Mutating a minibinder against a putative Polyangiales acetyltransferase

The starting design was a 78-residue minibinder that lay against a putative acetyltransferase from Polyangiales, mainly along the first of two helices.

Target sequence: MQLTPVVLEGIRVRLEPLRTDLLDELARAALSAPVELWTYIPYRMGSREDLGRLFEHAMAMHEARSGITFLTRLRATGEVVGGTSMLCVDATHRRLEIGFTWILPRWQRTFVNTEVKLLQLTHAFEVLRAMRVEFKTDANNARSRAALGRLGATEEGMLRRHMFRWDGSVRDSTMFSIVDTDWPLTKPRLESLVGVTP

Starting design: MKKLIDKGIELAEMFFHAVLDYAAELIEILKMGKEGKYKSKEEVIKKLKENIKEAIERFKELKEEFKELKKEFKKELK

Predicted starting complex, target first:
């Protein structure tokens, strides 16, 4: 399993790996969002400096081949509508995490998240030959938990006192997964939800 | 004319996604309440009300986009 930064192109969205020249676009998009968008994101996302640290982390991850952070774009307009990552790559056991997903409010609860996940999961299972893809979300985040269930992910349990939130409070996380033997049924489900015609 | 029809299909798809997503979240809030994840029954009710309010606002936004599409369609029929 080899993780190389790659563009993932869908019908209506494009996932572009972060690069040095994209920091301004990331900042414009992320800083335009209402503060409530970041409630369940464990990192500080309120300033250009915060985004610079995110960017440095992403570049280090790309160099180490331990993950990819993407900027999510609409293909029709080039507009940045969010971001997402493939994380915690374990080549020996062929598993990774999809996480750190944020979507600007206008595009929440639309085709965007579903197509983003379709692209990431297609790459994970069909190109990287992953055995298991993990999702961790704040146990209080009903929206994210519901969205993962709609994708067909299996809820596996709770990681009690898993991490600190950016404000110092303690986060329990809910673990979800999609495994390679799920994917033949999950892919058509996602394609249907995106509105992809055969 | 075909471009306006494509916009209408896109708006209908956005409505479809919104209905599914808000409904799934309502169910999840109830399941979390049943599991004792919330501090009180009052917190469950608050979360349900917030979800429903947000859904209503999203549907109002979609309604306005359909109204704008209707105006553009009338202009092309002239």

The first helix ran from target Arg12, past the loop carrying target Arg109 and Thr110, to the helical stretch holding target Arg143, Arg145 and Arg150. The second helix reached target Pro105 through Arg109. No binder here was made or tested: all structures and effects on binding were computed.

The first mutant combined p.Tyr22Phe, p.Glu28Gln and p.Glu54Lys. Tyr22 had hydrogen-bonded to target Arg109, while Glu28 and Glu54 had formed salt bridges with target Arg145 and Arg109, respectively. The predicted effect was a large reduction in binding. No reliable pose emerged, plausibly because the arginines lost polar partners and faced a new positive charge.

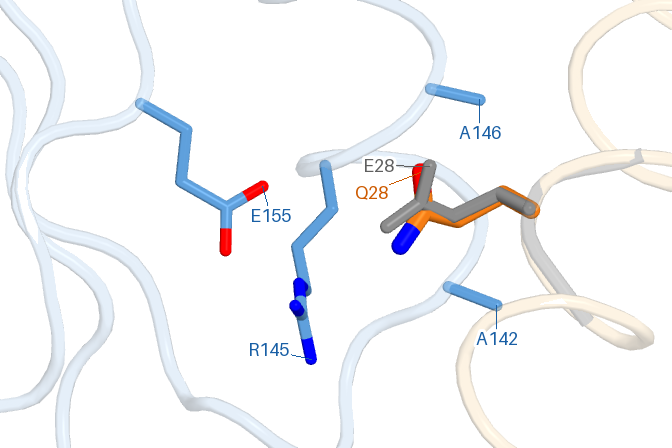
The p.Glu28Gln site near target Arg145 and Glu155, with the old side chain gray, the new one orange and target residues blue. In every panel, a dashed line is a polar contact in that particular model; the text goes by what most predictions agree on, which may be fewer bonds.

The mutations p.Asp21Arg and p.Glu35Gln replaced acids that had paired with target Arg109 and Arg150 (Asp21) and Arg145 (Glu35). Following these changes, predicted binding was severely impaired. The binder could not be placed with confidence; arginine at 21 would probably repel the residues that aspartate had attracted.

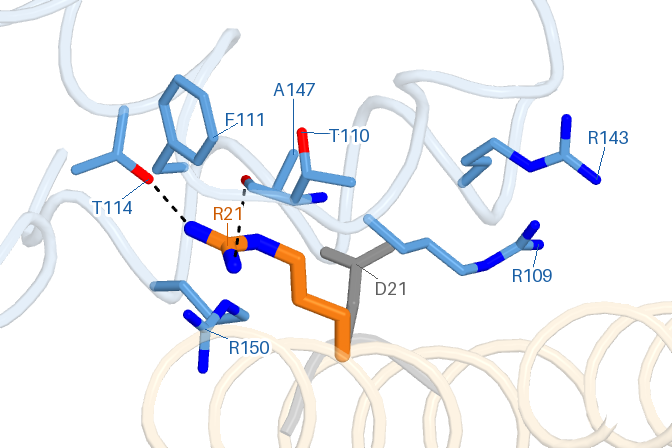
The p.Asp21Arg site with target Arg109, Arg143 and Arg150.

With p.Tyr22His and p.Glu28Leu, the partners of target Arg109 and Arg145 changed again. This binder was predicted to underperform the starting design. His22 preserved tyrosine's contacts, while Leu28 kept the packing but lost the salt bridge. Binder Met32 also lost touch with target Asn140 and Ala142, so a looser fit there may have contributed.

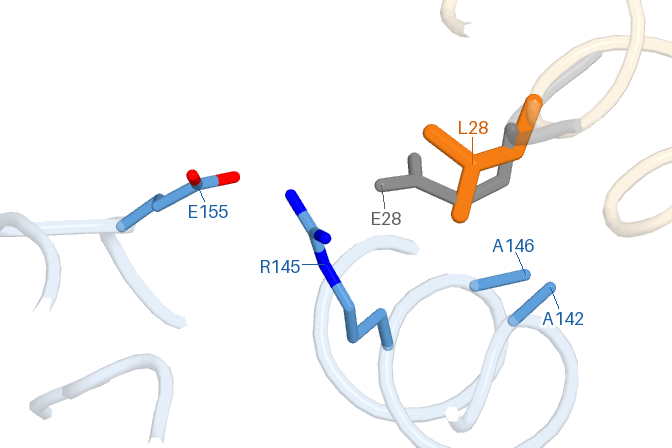
The p.Glu28Leu site with target Ala142, Arg145, Ala146 and Glu155.

Next came p.Met14Asn and p.His17Met. Both old residues had rested on target Thr110, and His17 had also touched target Phe111 and hydrogen-bonded to the Leu193 backbone. Against the target, this mutant was predicted to perform better, and both mutations were kept. The new residues still met Thr110, and Asn14 added a hydrogen bond to the Phe111 backbone, perhaps outweighing the lost histidine contacts.

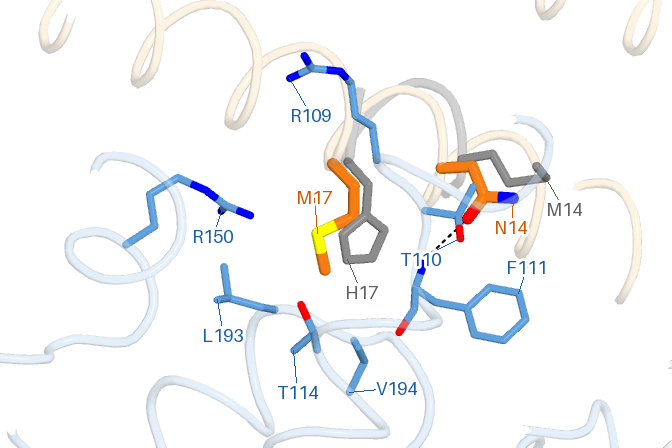
The p.Met14Asn and p.His17Met sites with target Thr110, Phe111 and Leu193.

In the best design so far, Glu10 paired with target Arg12 and lay against Phe111, whereas Glu65 only grazed target Arg106. They were changed by p.Glu10His and p.Glu65Leu. The complex was predicted to bind less tightly. His10 scarcely reached Arg12, Leu65 made no lasting contact, and Asn14 lost its hydrogen bond, suggesting that Glu10 had steadied this end of the helix.

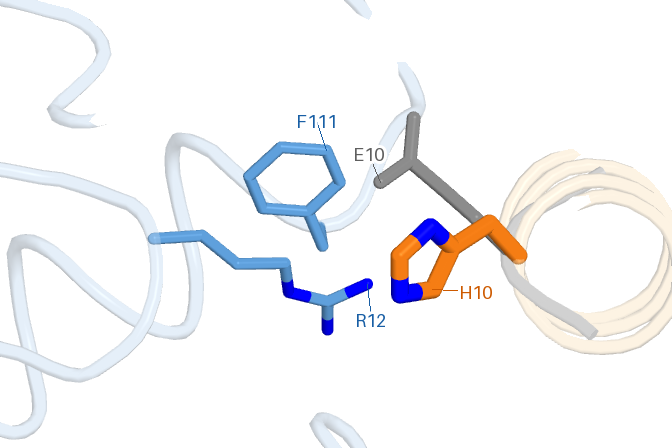
The p.Glu10His site with target Arg12 and Phe111.

The mutations p.Tyr22Arg, p.Ala24Lys and p.Glu28Met altered residues touching target Arg109, Arg150 and Arg145, respectively. The mutant showed far poorer predicted binding. It had no dependable pose, probably because added positive charges faced arginines.

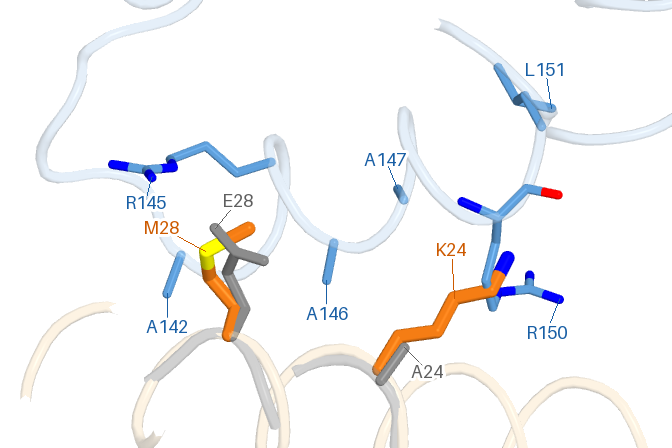
The p.Ala24Lys and p.Glu28Met sites, overlaid on the earlier pose, with target Arg145, Ala146 and Arg150.

Another mutant paired p.Glu25Asp with p.Tyr38His. Glu25 had formed a salt bridge with target Arg109 and packed against Ala142 and Arg143; Tyr38 had brushed Ala142. The computed effect was to weaken binding greatly. Asp25 retained the bridge but left Ala142, His38 grazed target Asn140, and binder Lys37 lost its pairing with target Asp172. The shorter acid may have shifted the helix, though the contacts did not clearly explain so large a loss.

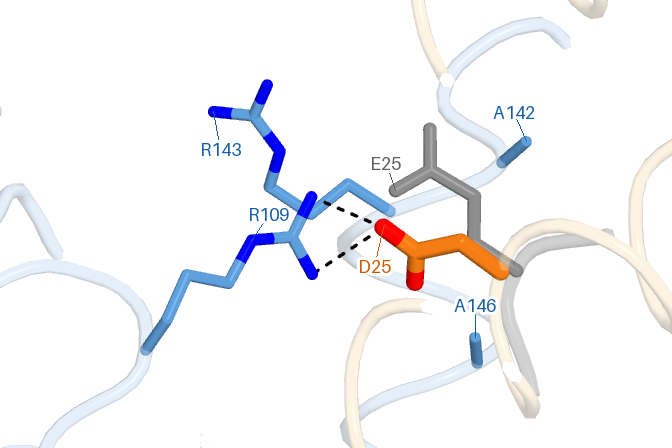
The p.Glu25Asp site with target Arg109, Ala142 and Arg143.

The mutations p.Ala24Asp, p.Glu28Met and p.Phe73Val followed. Ala24 had touched target Arg150, Glu28 had paired with Arg145 close to the like-charged target Glu155, and Phe73 had made no regular contact. The complex showed improved predicted binding, and all three were carried forward. Asp24 formed a salt bridge with Arg150, Met28 packed against target Ala142, Arg145 and Ala146, and Val73 stayed clear. The new bridge and relief of repulsion were both plausible causes.

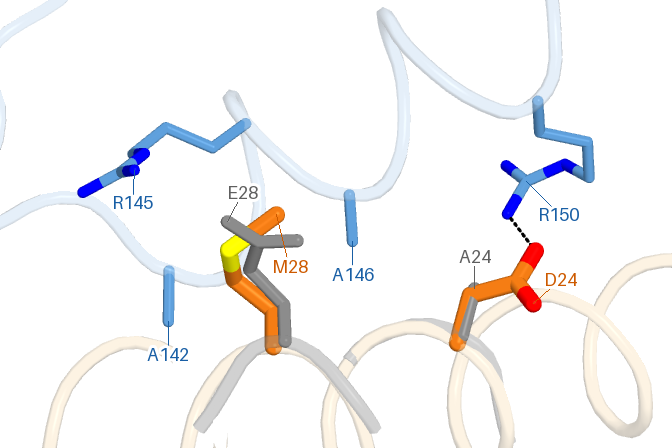
The p.Ala24Asp and p.Glu28Met sites with target Ala142, Arg145, Ala146 and Arg150.

Around the end of the first helix, p.Met32Ile and p.Lys37Arg were tried. Met32 had lain against target Asn140, Ala142 and Arg145, and Lys37 against target Ala139 and Asp172. This binder was predicted to outperform the best design so far, and replaced it. Ile32 kept methionine's contacts, while Arg37 retained the Asp172 salt bridge and also reached target Met158. Broader packing may have offset its proximity to Arg145.

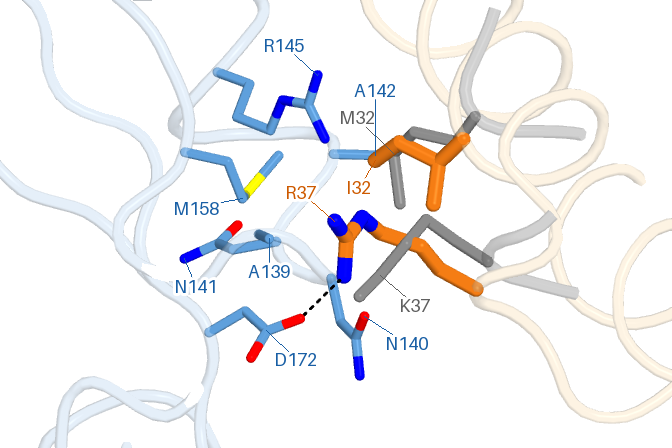
The p.Met32Ile and p.Lys37Arg sites with target Ala142, Arg145, Met158 and Asp172.

The mutations p.Glu13Arg, p.Tyr22Phe and p.Asp24Ala replaced polar partners of target Arg12, Arg109 and Arg150, respectively. The mutant was predicted to perform far worse. Arg13 and Phe22 made no stable contact, Ala24 hardly made any, and Asn14 left the target loop. Losing several attachments together probably unseated the helix.

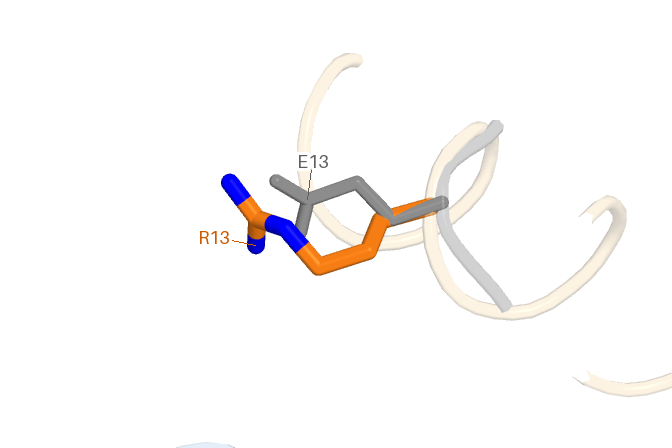
The p.Glu13Arg site, with the old binder overlaid on the new pose and no target residue close enough to draw.

The next pair was p.Leu26Phe and p.Arg58Lys. Leu26 had no consistent target contact, while Arg58 had hydrogen-bonded to the backbone of target Pro105 and Gln108. The complex was predicted to bind about as tightly as before, and neither mutation was kept. Phe26 remained uninvolved, and Lys58 bonded to the target backbone at Arg106 and Gln108, apparently an adequate substitute.

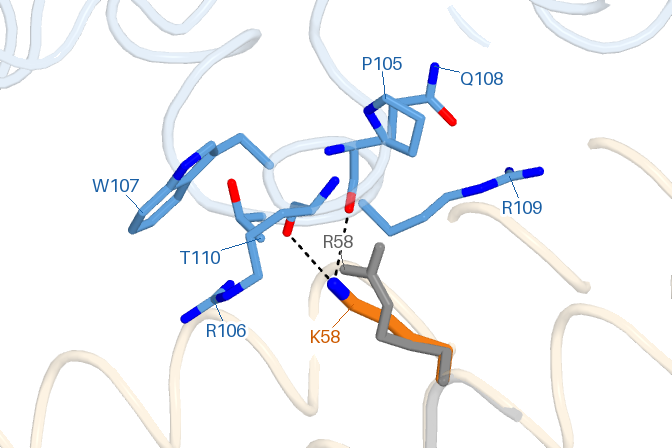
The p.Arg58Lys site with target Pro105, Arg106 and Gln108.

Then p.Arg58Lys was combined with p.Glu13Leu, replacing an acid that had paired with target Arg12 and touched Val194. The mutant showed essentially unchanged predicted binding and was set aside. Lys58 bonded as before, and Leu13 packed against target Val194 and Gly195, possibly compensating for the lost bridge. In both Lys58 mutants, Tyr22 lost its hydrogen bond without evident cost.

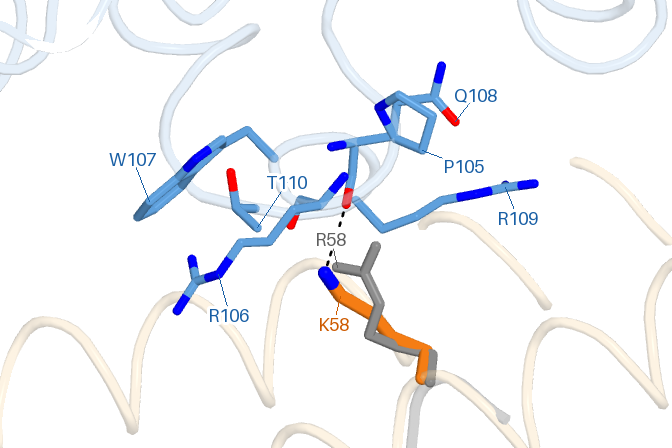
The p.Arg58Lys site with target Pro105 through Thr110.

The mutations p.Leu20Tyr and p.Glu25Arg came next. Leu20 had hydrogen-bonded through its backbone to target Arg150, and Glu25 had bridged target Arg109 and Arg143. The predicted effect was a steep fall in binding. No convincing pose remained, consistent with repulsion between Arg25 and those arginines, although the bulkier Tyr20 could have contributed.

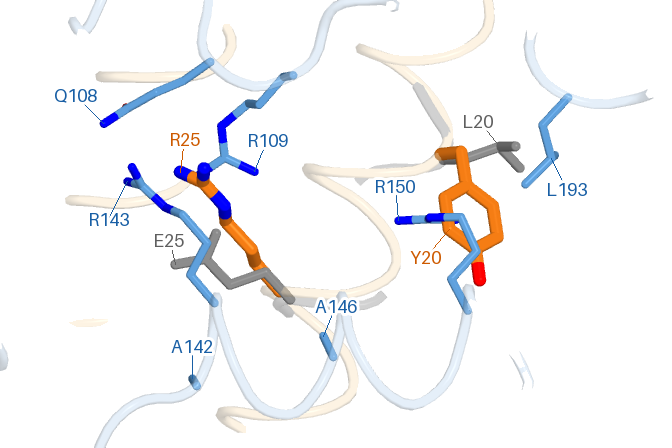
The p.Leu20Tyr and p.Glu25Arg sites, overlaid on the earlier pose, with target Arg109, Arg143 and Arg150.

With p.Asp24Val and p.Glu35Lys, the acids paired with target Arg150 and Arg145 were replaced. Modelled binding was greatly impaired. Val24 touched only target Ala146 and Lys35 found no steady partner, so the lost salt bridges were the likely cause.

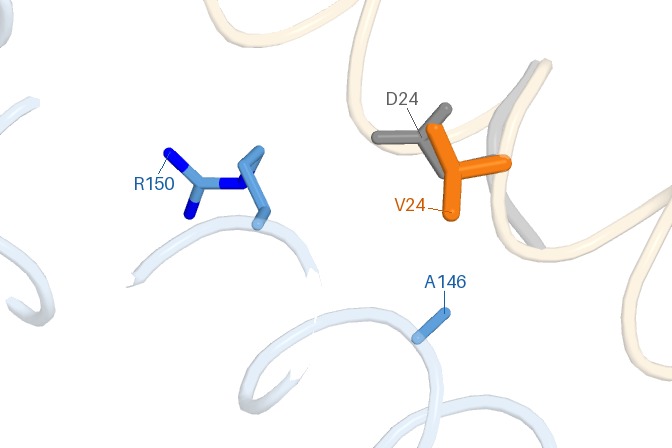
The p.Asp24Val site with target Ala146 and Arg150.

Another mutant carried p.Leu20Val, p.Tyr22Leu and p.Glu54Leu. Leu20 had met target Arg150, Tyr22 had met Arg109, and Glu54 had bridged Arg109 and Arg143. This binder was predicted to fall far short of the best design so far. Its placement was uncertain, perhaps because leucines offered Arg109 neither charge nor hydrogen bonds.

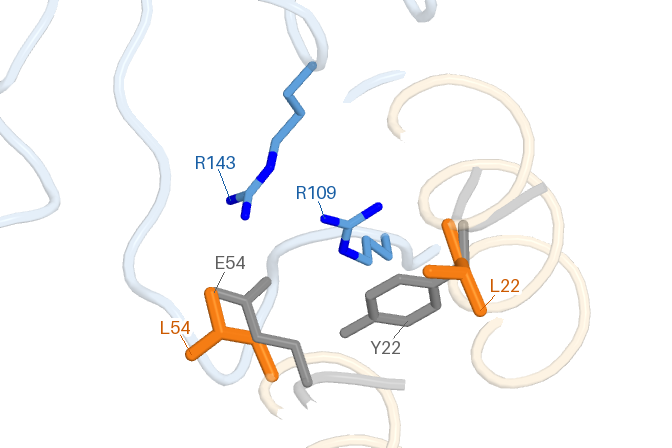
The p.Tyr22Leu and p.Glu54Leu sites, overlaid on the earlier pose, with target Arg109 and Arg143.

The mutations p.Glu54Asp and p.Arg58Asn shortened that same bridging acid and the partner of the target's Pro105 and Gln108 backbone. The mutant was predicted to perform on par with the best design so far, which was retained. Asp54 still paired with target Arg109, while Asn58 merely brushed Gln108. Charge at 54 therefore seemed more important than length, and the hydrogen bonds at 58 dispensable.

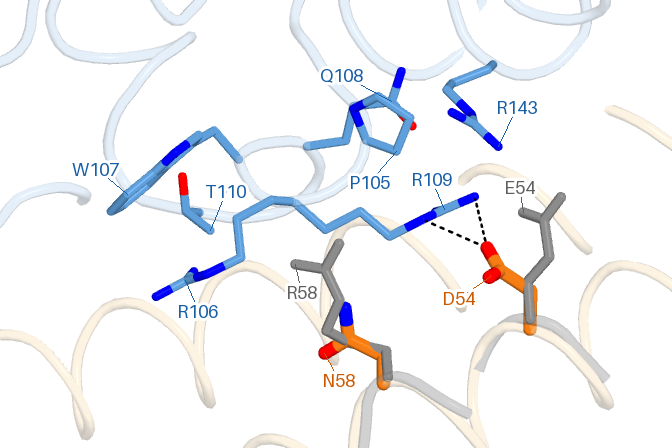
The p.Glu54Asp and p.Arg58Asn sites with target Gln108, Arg109 and Arg143.

The reversion p.Met28Glu was paired with p.Ile29Leu. Met28 had packed against target Ala142, Arg145 and Ala146, and Ile29 had skimmed Ala142. The complex was predicted to bind less tightly. Leu29 settled against Ala142; Glu28 regained the Arg145 bridge but left Ala146 and again approached target Glu155. Lost packing and repulsion may have outweighed the bridge.

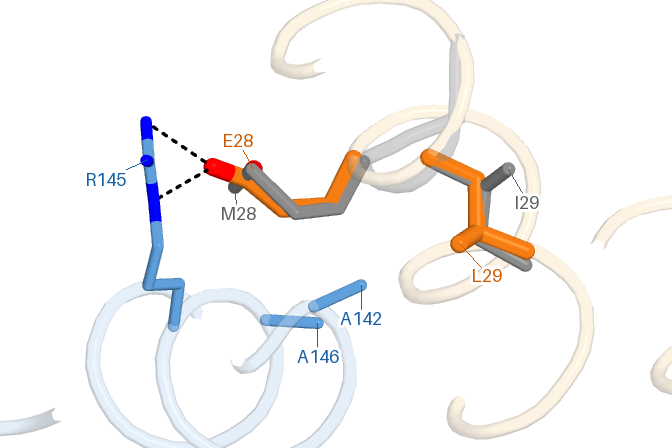
The p.Met28Glu and p.Ile29Leu sites with target Ala142, Arg145 and Ala146.

The best design overall carried p.Met14Asn, p.His17Met, p.Ala24Asp, p.Glu28Met, p.Met32Ile, p.Lys37Arg and p.Phe73Val. Its interface was confidently modelled, and it was predicted to bind far better than the starting design.

Final design: MKKLIDKGIELAENFFMAVLDYADELIMILKIGKEGRYKSKEEVIKKLKENIKEAIERFKELKEEFKELKKEVKKELK

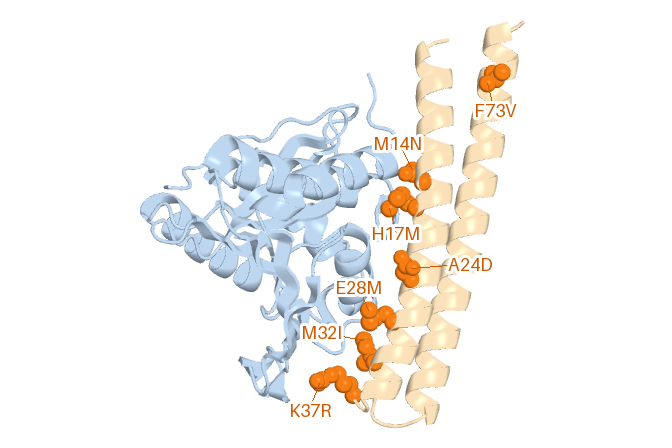
The final complex, with the target pale blue, the binder pale orange and side chains differing from the start as orange spheres.

Because mutations were always tried together, individual contributions remained inferences. The predictions favored binder acids facing the target's arginines: Asp21 and Asp24 at Arg150, Glu25 and an acid at 54 near Arg109 and Arg143, Glu35 at Arg145, and Glu10 at Arg12. They also favored Tyr22 against target Arg109, Asn14 and Met17 beside target Thr110, nonpolar Met28 and Ile32 over target Ala142, and Arg37 toward target Asp172. Binder position 13 tolerated leucine, and 58 tolerated lysine or asparagine. The changes to avoid were positive charges at binder positions 21, 22, 24, 25, 35 or 54, shortening Glu25, and stripping several polar partners from the target's arginines at once.